Interviewer: A glycine sits in a loop just past a helix in our target, the UPF0235 protein ENT25_14360 from a Desulfobacterales bacterium.

The target reads: METEALIRVKVTPRSSKNRIAGKEKGVYRVKVTSAPVEGKANDALIALLAEELGVPKRDIEVVSGKTGRLKRVRIRGMSEVAVTQVLDAKSQEQKARS

The starting nanobody reads: QVQLVESGGGLVQAGGSLRLSCAASERLSSGGAMGWFRQAPGKEREFVAAIRGSGALTDYADSVKGRFTISRDNNKNTISLQMNSLKPEDTAVYYCAAKKYWSYLRDKDDVDHWGQGTQVTVSS

In silico complex, binder last:
């Protein structure tokens, strides 16, 4: 039985560092340092999520919004509850620092 | 090479409690996991509980929820498993486990490091 999560993210390229910047209306705001070129922004998003969640990159896929800033991302091997718990905590940390 | 050393096993009456500990020789990744599997004679090694390298994220097998509590000592790379309301079916060798990734947490074949095991025996 395979566990997976589906989340929505909005990516801002050309930022000063890669980070989970917040959450608004169920969408995680994510900042990446890469240029706003389709492949590079998606690669940076996948790498950030892999590190933050503890999931190999091969188990993370952008399933819609590959050319836009609003994306849907599938994470295999980790439940949506667990993914949300990790990402919500990261969003709260950034909010408290700002 | 990471080494895991378990302690705290023993013989206990049904309804009793035991606390297991596992010390790791080095710190594991913050996104990974340490935890416990167990193996009864003639059965497959099965997932018991795990705790994430950072934060408060935990996972438990259904058979132990509400009875077992996993915890982490941030200063010593040690995890503990508090086992309450023990039943004869909890009798097994308990193995400490560590892995780089949280994903596929319950899969014994995805574990990177195993301890040598500690026997827990629950008599009726």
């Amino acid at each position: 039985m395979e566990t997976e999560a589906l989340i929505r993210v909005k990516v801002t390229p050309r930022s000063s560092k890669n980070r989970i910047a917040g959450k608004e209306k169920g969408v995680y705001r994510v900042k990446v340092t890469s240029a706003p070129v389709e492949g590079k922004a998606n690669d940076a998003l996948i790498a950030l999520l892999a590190e933050e969640l503890g999931v190999p990159k091969r188990d993370i896929e952008v399933v819609s919004g590959k050319t836009g800033r609003l994306k849907r991302v599938r994470i295999r091997g980790m439940s949506e509850v667990a993914v949300t718990q990790v990402l919500d905590a990261k969003s709260q940390e950034q909010k408290a620092r700002s | 090479q990471v080494q895991l050393v378990e302690s705290g096993g023993g013989l206990v009456q049904a309804g009793g409690s035991l606390r297991l500990s596992c010390a790791a020789s080095e710190r594991l990744s913050s996104g990974g996991a340490m935890g416990w599997f167990r193996q009864a004679p003639g059965k497959e090694r099965e997932f018991v509980a795990a705790i994430r390298g950072s934060g408060a994220l935990t996972d438990y097998a259904d058979s132990v929820k509400g009875r077992f509590t996993i915890s982490r000592d941030n200063n010593k790379n040690t995890i503990s498993l508090q086992m309450n309301s023990l039943k004869p079916e909890d009798t097994a060798v308990y193995y400490c486990a560590a892995k780089k990734y949280w994903s596929y947490l319950r899969d014994k074949d995805d574990v990177d490091h195993w301890g040598q095991g500690t026997q827990v025996t629950v008599s009726s």

How does the nanobody meet that glycine?

Designer: All structures and binding effects here are computed, not measured. Numbering runs sequentially along each chain, without an antibody scheme. The glycine is target G54, whose backbone hydrogen-bonds to that of W102 in the nanobody's CDR3. W102 also lies against target M78, while CDR2 reaches the flanking helices.

Interviewer: In CDR3, S103 rests against target V55 and G77. Say we engineer S103R into the binder. Gain, loss, or no real change?

Designer: A predicted loss. The mutant has no reliable docked arrangement, so contacts cannot explain it.

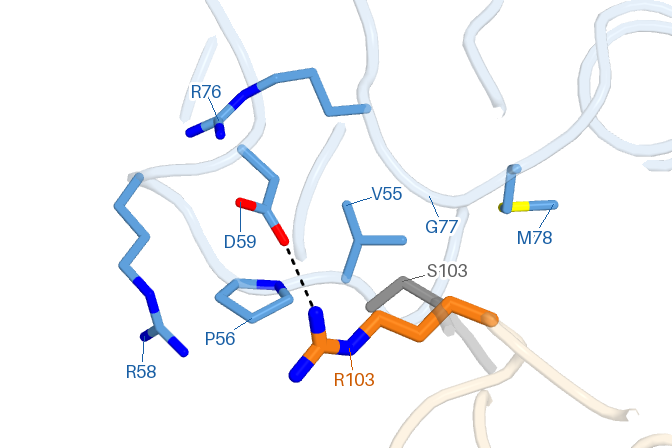
S103R near target V55, P56, D59 and G77, with the old side chain gray, the new one orange and target residues blue. The close-ups each come from a single predicted structure, whose polar contacts are dashed; a bond that most other predictions lack is treated as absent in the text.

Interviewer: The binder's R52, in CDR2, hydrogen-bonds to the backbone of target E52 and L53. Tell me if R52Q compromises binding.

Designer: It doesn't; predicted binding strengthens. Glutamine keeps the bond to L53. Binder A56 and L57 gain contact with target V86, and binder G31 makes a backbone bond to target E51, though binder Y104 loses its contacts. A smaller, neutral side chain may let CDR2 settle closer. This becomes the parent sequence.

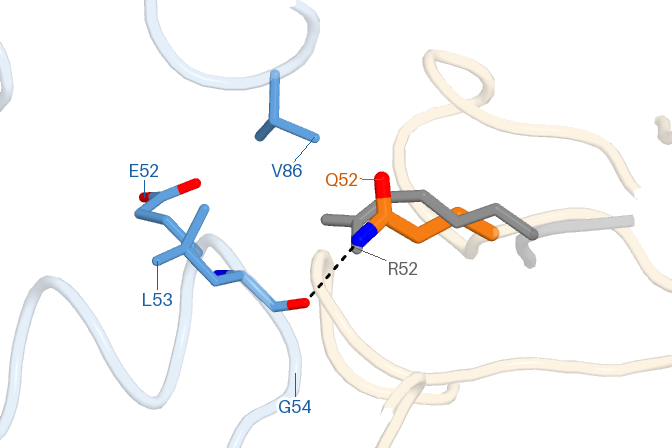
R52Q beside target E52, L53, G54 and V86.

Interviewer: A56, also in CDR2, touches target V86. What is the expected effect of A56V?

Designer: It is expected to enhance binding. Valine spreads across target Q85, V86 and A89, probably burying more nonpolar helix surface. Binder Y104 regains target G77, while binder G31 loses its backbone bond. V56 joins Q52 in the parent sequence.

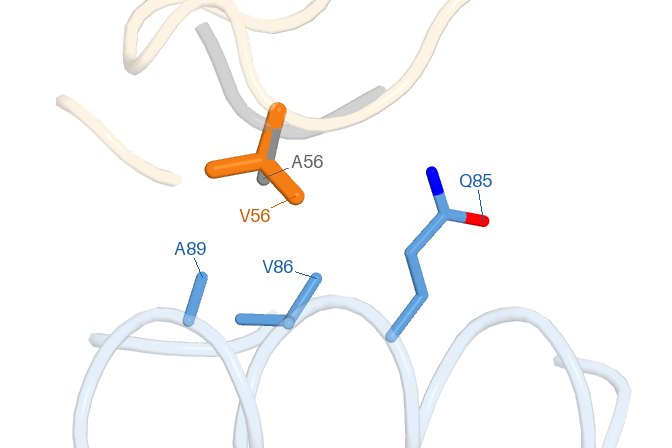
A56V beside target Q85, V86 and A89.

Interviewer: Y101 in CDR3 covers target G54, V55 and P56. Say we introduce Y101D. Gain or loss?

Designer: A large predicted loss. Aspartate still touches G54 and P56 but misses V55, and binder S103 loses its packing too. A short, charged group is probably a poor cover for this nonpolar loop.

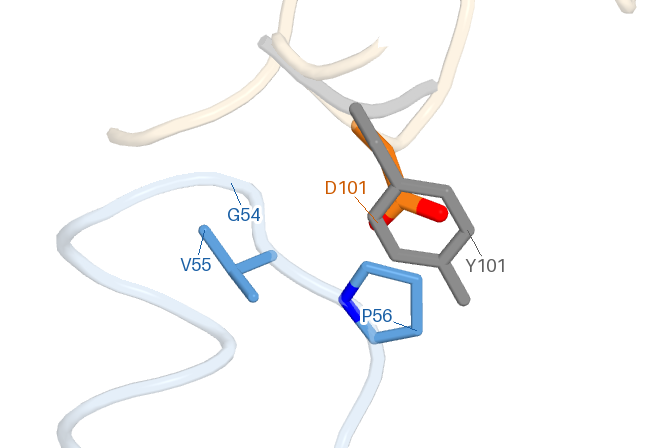
Y101D beside target G54, V55 and P56.

Interviewer: G31 in CDR1 only grazes the target from E51 to G54. Does G31Y compromise binding?

Designer: Yes, severely, by prediction. No dependable complex emerges. Glycine may be sitting where a ring has no room.

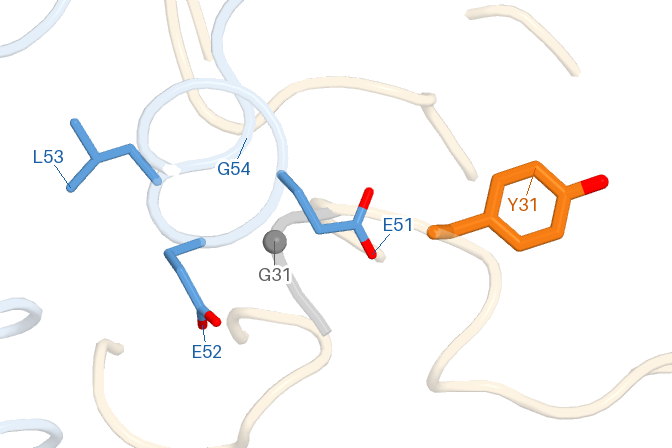
G31Y, with the mutant laid onto the earlier design's pose, near target E51, E52, L53 and G54.

Interviewer: And the expected effect of G31R, at that same lightly touching glycine?

Designer: It is expected to diminish binding greatly. Arginine contacts target G54 and forms a salt bridge with target E52, but comes near the like charge of target K90. Binder Q52 and S103 lose their hydrogen bonds to the target backbone. The salt bridge apparently cannot repay that disturbance.

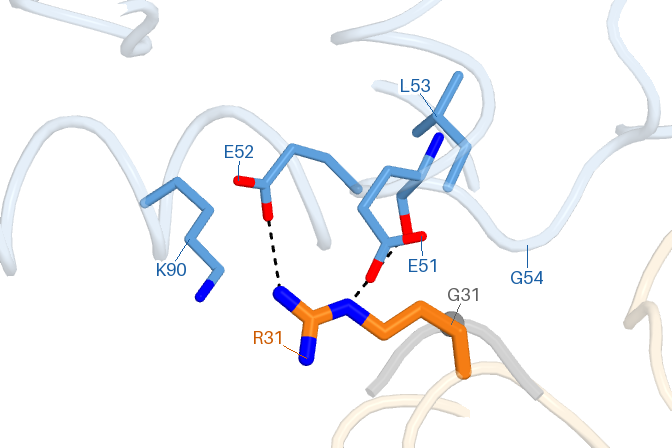
G31R beside target E51, E52, G54 and K90.

Interviewer: Binder Q52 bonds to the backbone of target L53. Say we restore arginine with Q52R. Which way does binding go?

Designer: Far down, in the prediction. Arginine bonds to the backbone of target E52 and L53 and touches V86, but binder V56 loses target V86 and A89. The longer side chain seems to gain its contacts at its neighbor's expense.

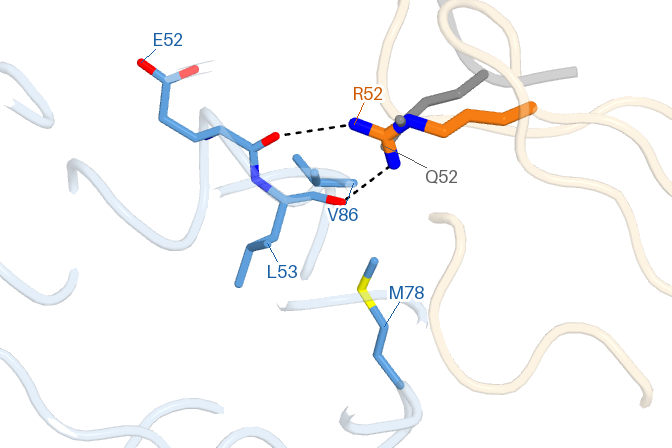
Q52R beside target E52, L53, M78 and V86.

Interviewer: Tell me if Q52N, a shorter amide in place of that L53 partner, compromises binding.

Designer: Yes, predicted binding weakens. Asparagine merely brushes target V86 and makes no bond to L53. Being one carbon shorter, it probably cannot reach.

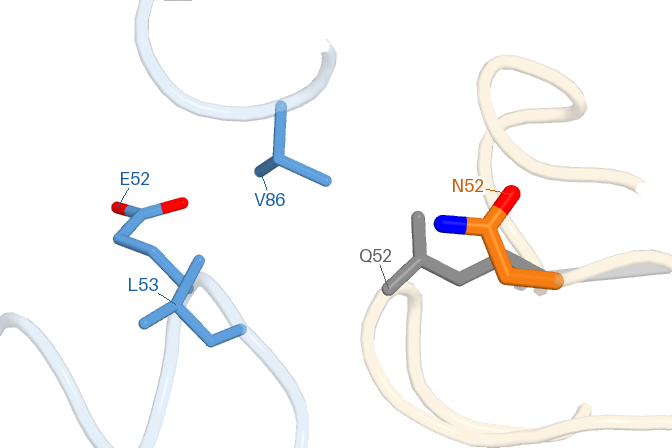
Q52N beside target E52, L53 and V86.

Interviewer: What should we expect if Q52V replaces the same hydrogen-bonding glutamine?

Designer: Much weaker predicted binding, with no trustworthy placement on the target. Valine's side chain cannot donate a hydrogen bond, which may be part of the reason.

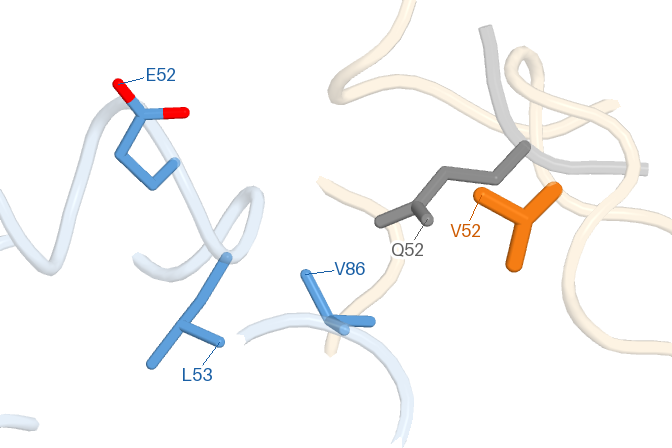
Q52V near target E52, L53 and V86.

Interviewer: Binder V56 lies along target Q85, V86 and A89. Say we make V56G. Gain, loss, or neither?

Designer: A predicted loss. Glycine only skims Q85, and binder Y104 lets go of target G77. New hydrogen bonds elsewhere do not compensate. Valine beats both alanine and glycine here, which suggests that nonpolar coverage matters.

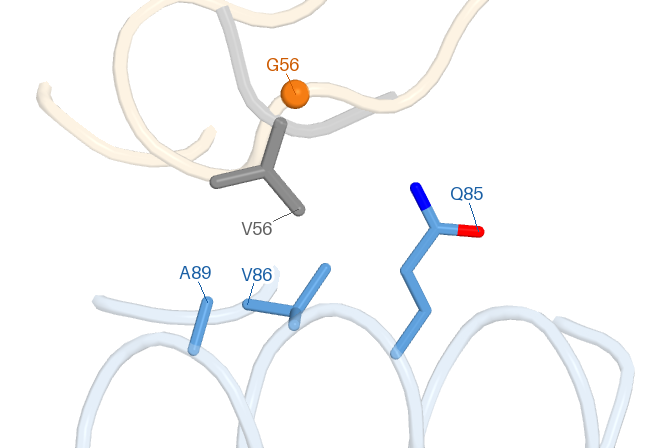
V56G beside target Q85, V86 and A89.

Interviewer: Next door, binder L57 meets target A82, Q85 and V86. Does L57Y compromise binding?

Designer: Yes, the predicted drop is large, and the mutant finds no convincing fit. Tyrosine may be too bulky against this helix, though there are no contacts to confirm that.

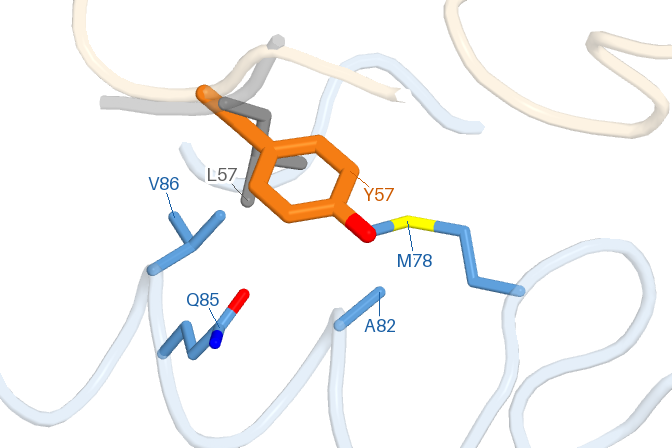
L57Y near target M78, A82, Q85 and V86.

Interviewer: Y104 in CDR3 touches target G77 and bonds to it backbone to backbone. What is expected of Y104F?

Designer: Essentially no effect on predicted binding. Phenylalanine keeps both interactions and adds contact with target R76, so the hydroxyl looks dispensable. The parent sequence keeps tyrosine.

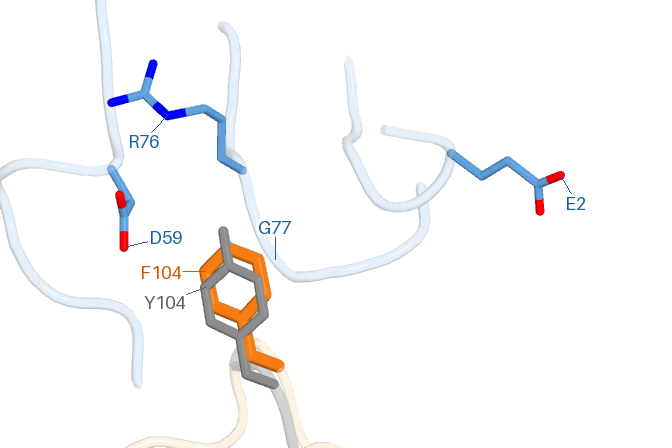
Y104F beside target D59, R76 and G77.

Interviewer: Binder S103 now has a backbone bond to target G54 and rests against V55 and G77. Say we put S103R into this parent sequence. Gain or loss?

Designer: A predicted gain. Arginine lies against target P56 and forms a salt bridge with D59. Binder S30 picks up hydrogen bonds to target E51, E52 and K90, while binder Y104 leaves G77. The same substitution hurts the starting design, so Q52 and V56 perhaps seat the nanobody where arginine can reach the acid. R103 enters the parent sequence.

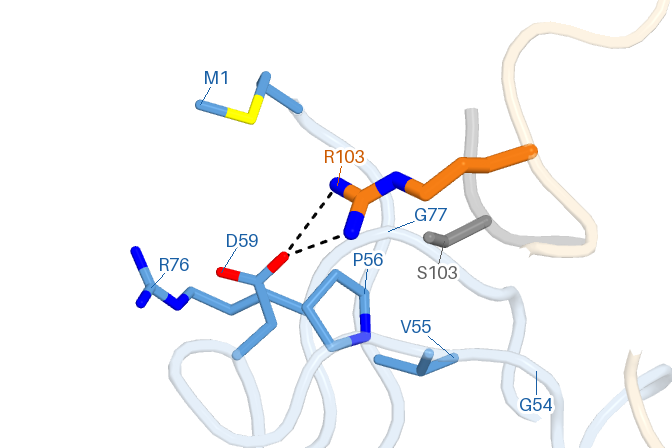
S103R beside target G54, V55, P56, D59 and G77.

Interviewer: Binder G31 now makes a backbone bond with target E51. Tell me if G31F compromises binding.

Designer: Yes, heavily, according to the prediction. Phenylalanine finds no lasting contact, binder S30 loses its hydrogen bonds, and binder R103 ends up near the positive target R58. The ring probably pushes CDR1 off the helix.

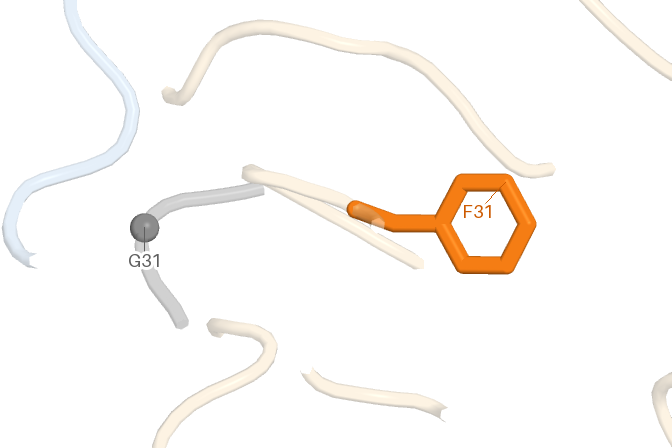
G31F, with the old binder laid onto the new pose and no target residue close enough to draw.

Interviewer: Binder Q52 still bonds to target L53. What is the expected effect of Q52F?

Designer: It is expected to diminish binding sharply. The ring rests on target L53 and V86, but the hydrogen bond goes, as do those of binder S30. This position seems to need a polar group of suitable length more than extra packing.

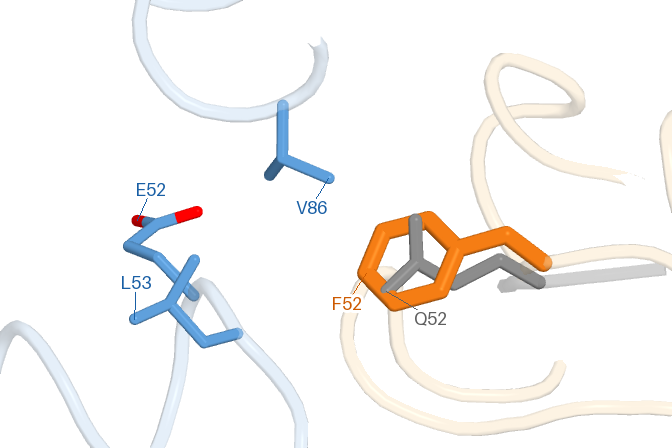
Q52F beside target E52, L53 and V86.

Interviewer: K99 in CDR3 has no persistent contact with the target. Say we engineer K99L. Any real change?

Designer: A large predicted loss. Leucine makes no lasting contact either, yet binder W102 loses target M78 and binder R103 shifts from target P56 toward G77. Lysine may support the shape of CDR3, but its own contacts offer no explanation.

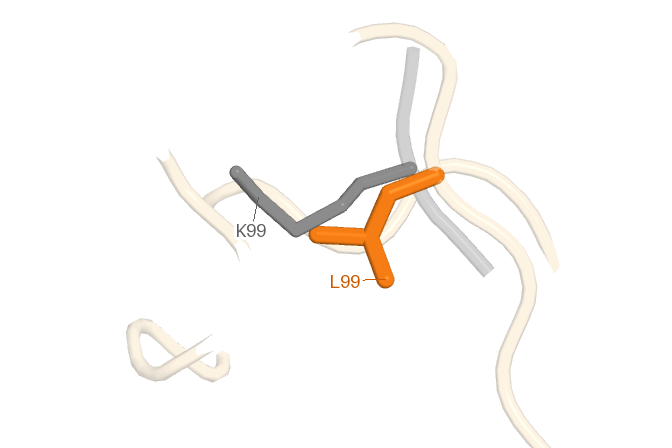
K99L, with no target residue close enough to draw.

Interviewer: Binder Y104 no longer holds a stable contact. Does Y104F compromise binding now?

Designer: No, predicted binding is intact. Phenylalanine is equally unengaged, so the hydroxyl presumably has little to contribute. Tyrosine stays.

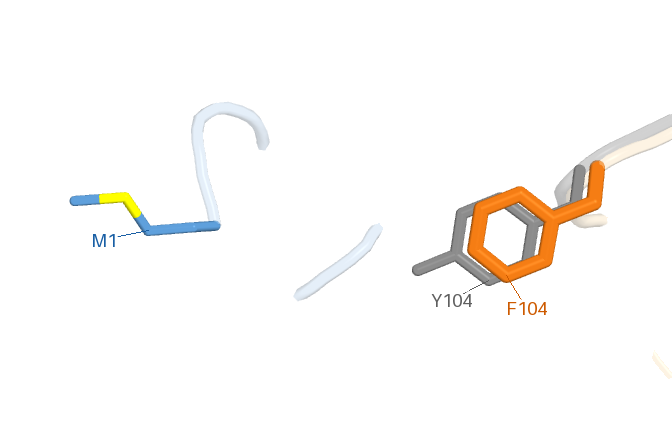
Y104F near target M1.

Interviewer: What is expected of G31E, at the binder glycine bonded to target E51?

Designer: Greatly diminished predicted binding, with no credible bound arrangement. Repulsion from target E51 and E52 could contribute. But aromatic and positive replacements also fare badly, so limited room or a need for glycine's flexible backbone is the likelier common cause.

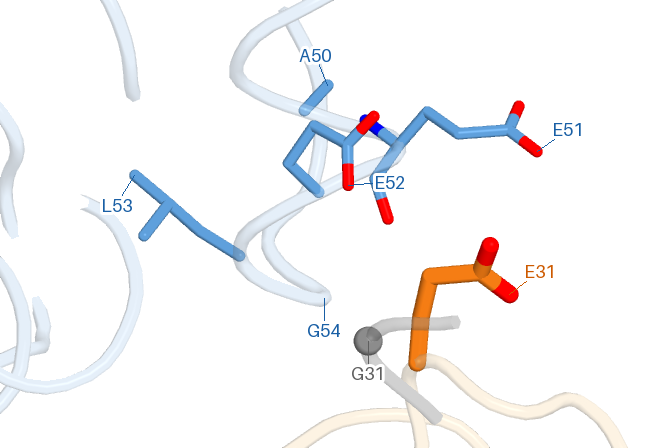
G31E near target E51, E52, L53 and G54.

Interviewer: Binder Y101 still covers target G54, V55 and P56. Say we make Y101F. Gain, loss, or no real change?

Designer: No real change is predicted. Phenylalanine covers the same residues. Set beside the aspartate mutant, this suggests that the ring does the work. The parent sequence is unchanged.

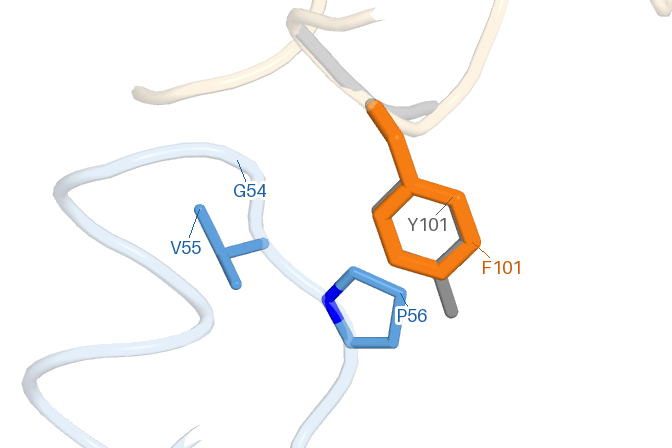
Y101F beside target G54, V55 and P56.

Interviewer: Which design comes out best overall?

Designer: R52Q+A56V+S103R, which is predicted to bind far better than the start, with a confidently modelled interface.

Its sequence is: QVQLVESGGGLVQAGGSLRLSCAASERLSSGGAMGWFRQAPGKEREFVAAIQGSGVLTDYADSVKGRFTISRDNNKNTISLQMNSLKPEDTAVYYCAAKKYWRYLRDKDDVDHWGQGTQVTVSS

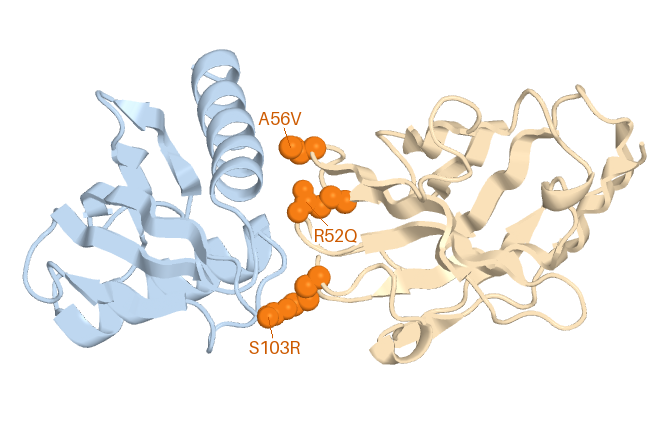
The whole final complex, with the target pale blue, the binder pale orange and the side chains that differ from the start as orange spheres.

Interviewer: So what does this target want from a binder?

Designer: The predictions favor nonpolar cover with well-placed polar anchors. In CDR2, that means valine at 56 and leucine at 57 against the target helix from A82 to A89, and glutamine at 52 reaching the backbone of target L53. In CDR3, they favor an aromatic ring at 101 over target G54 to P56, and arginine at 103 paired with target D59, a benefit seen only with the improved CDR2. Binder W102 bonds to target G54 and touches M78, though no mutant tests it. In CDR1, glycine at 31 bonds to target E51, with binder S30 hydrogen-bonding alongside.

On the binder, the predictions argue against bulky or charged side chains at 31, longer, shorter or nonpolar replacements for Q52, shrinking V56, tyrosine at 57 and aspartate at 101. They also favor keeping K99, even though it has no lasting contact with the target.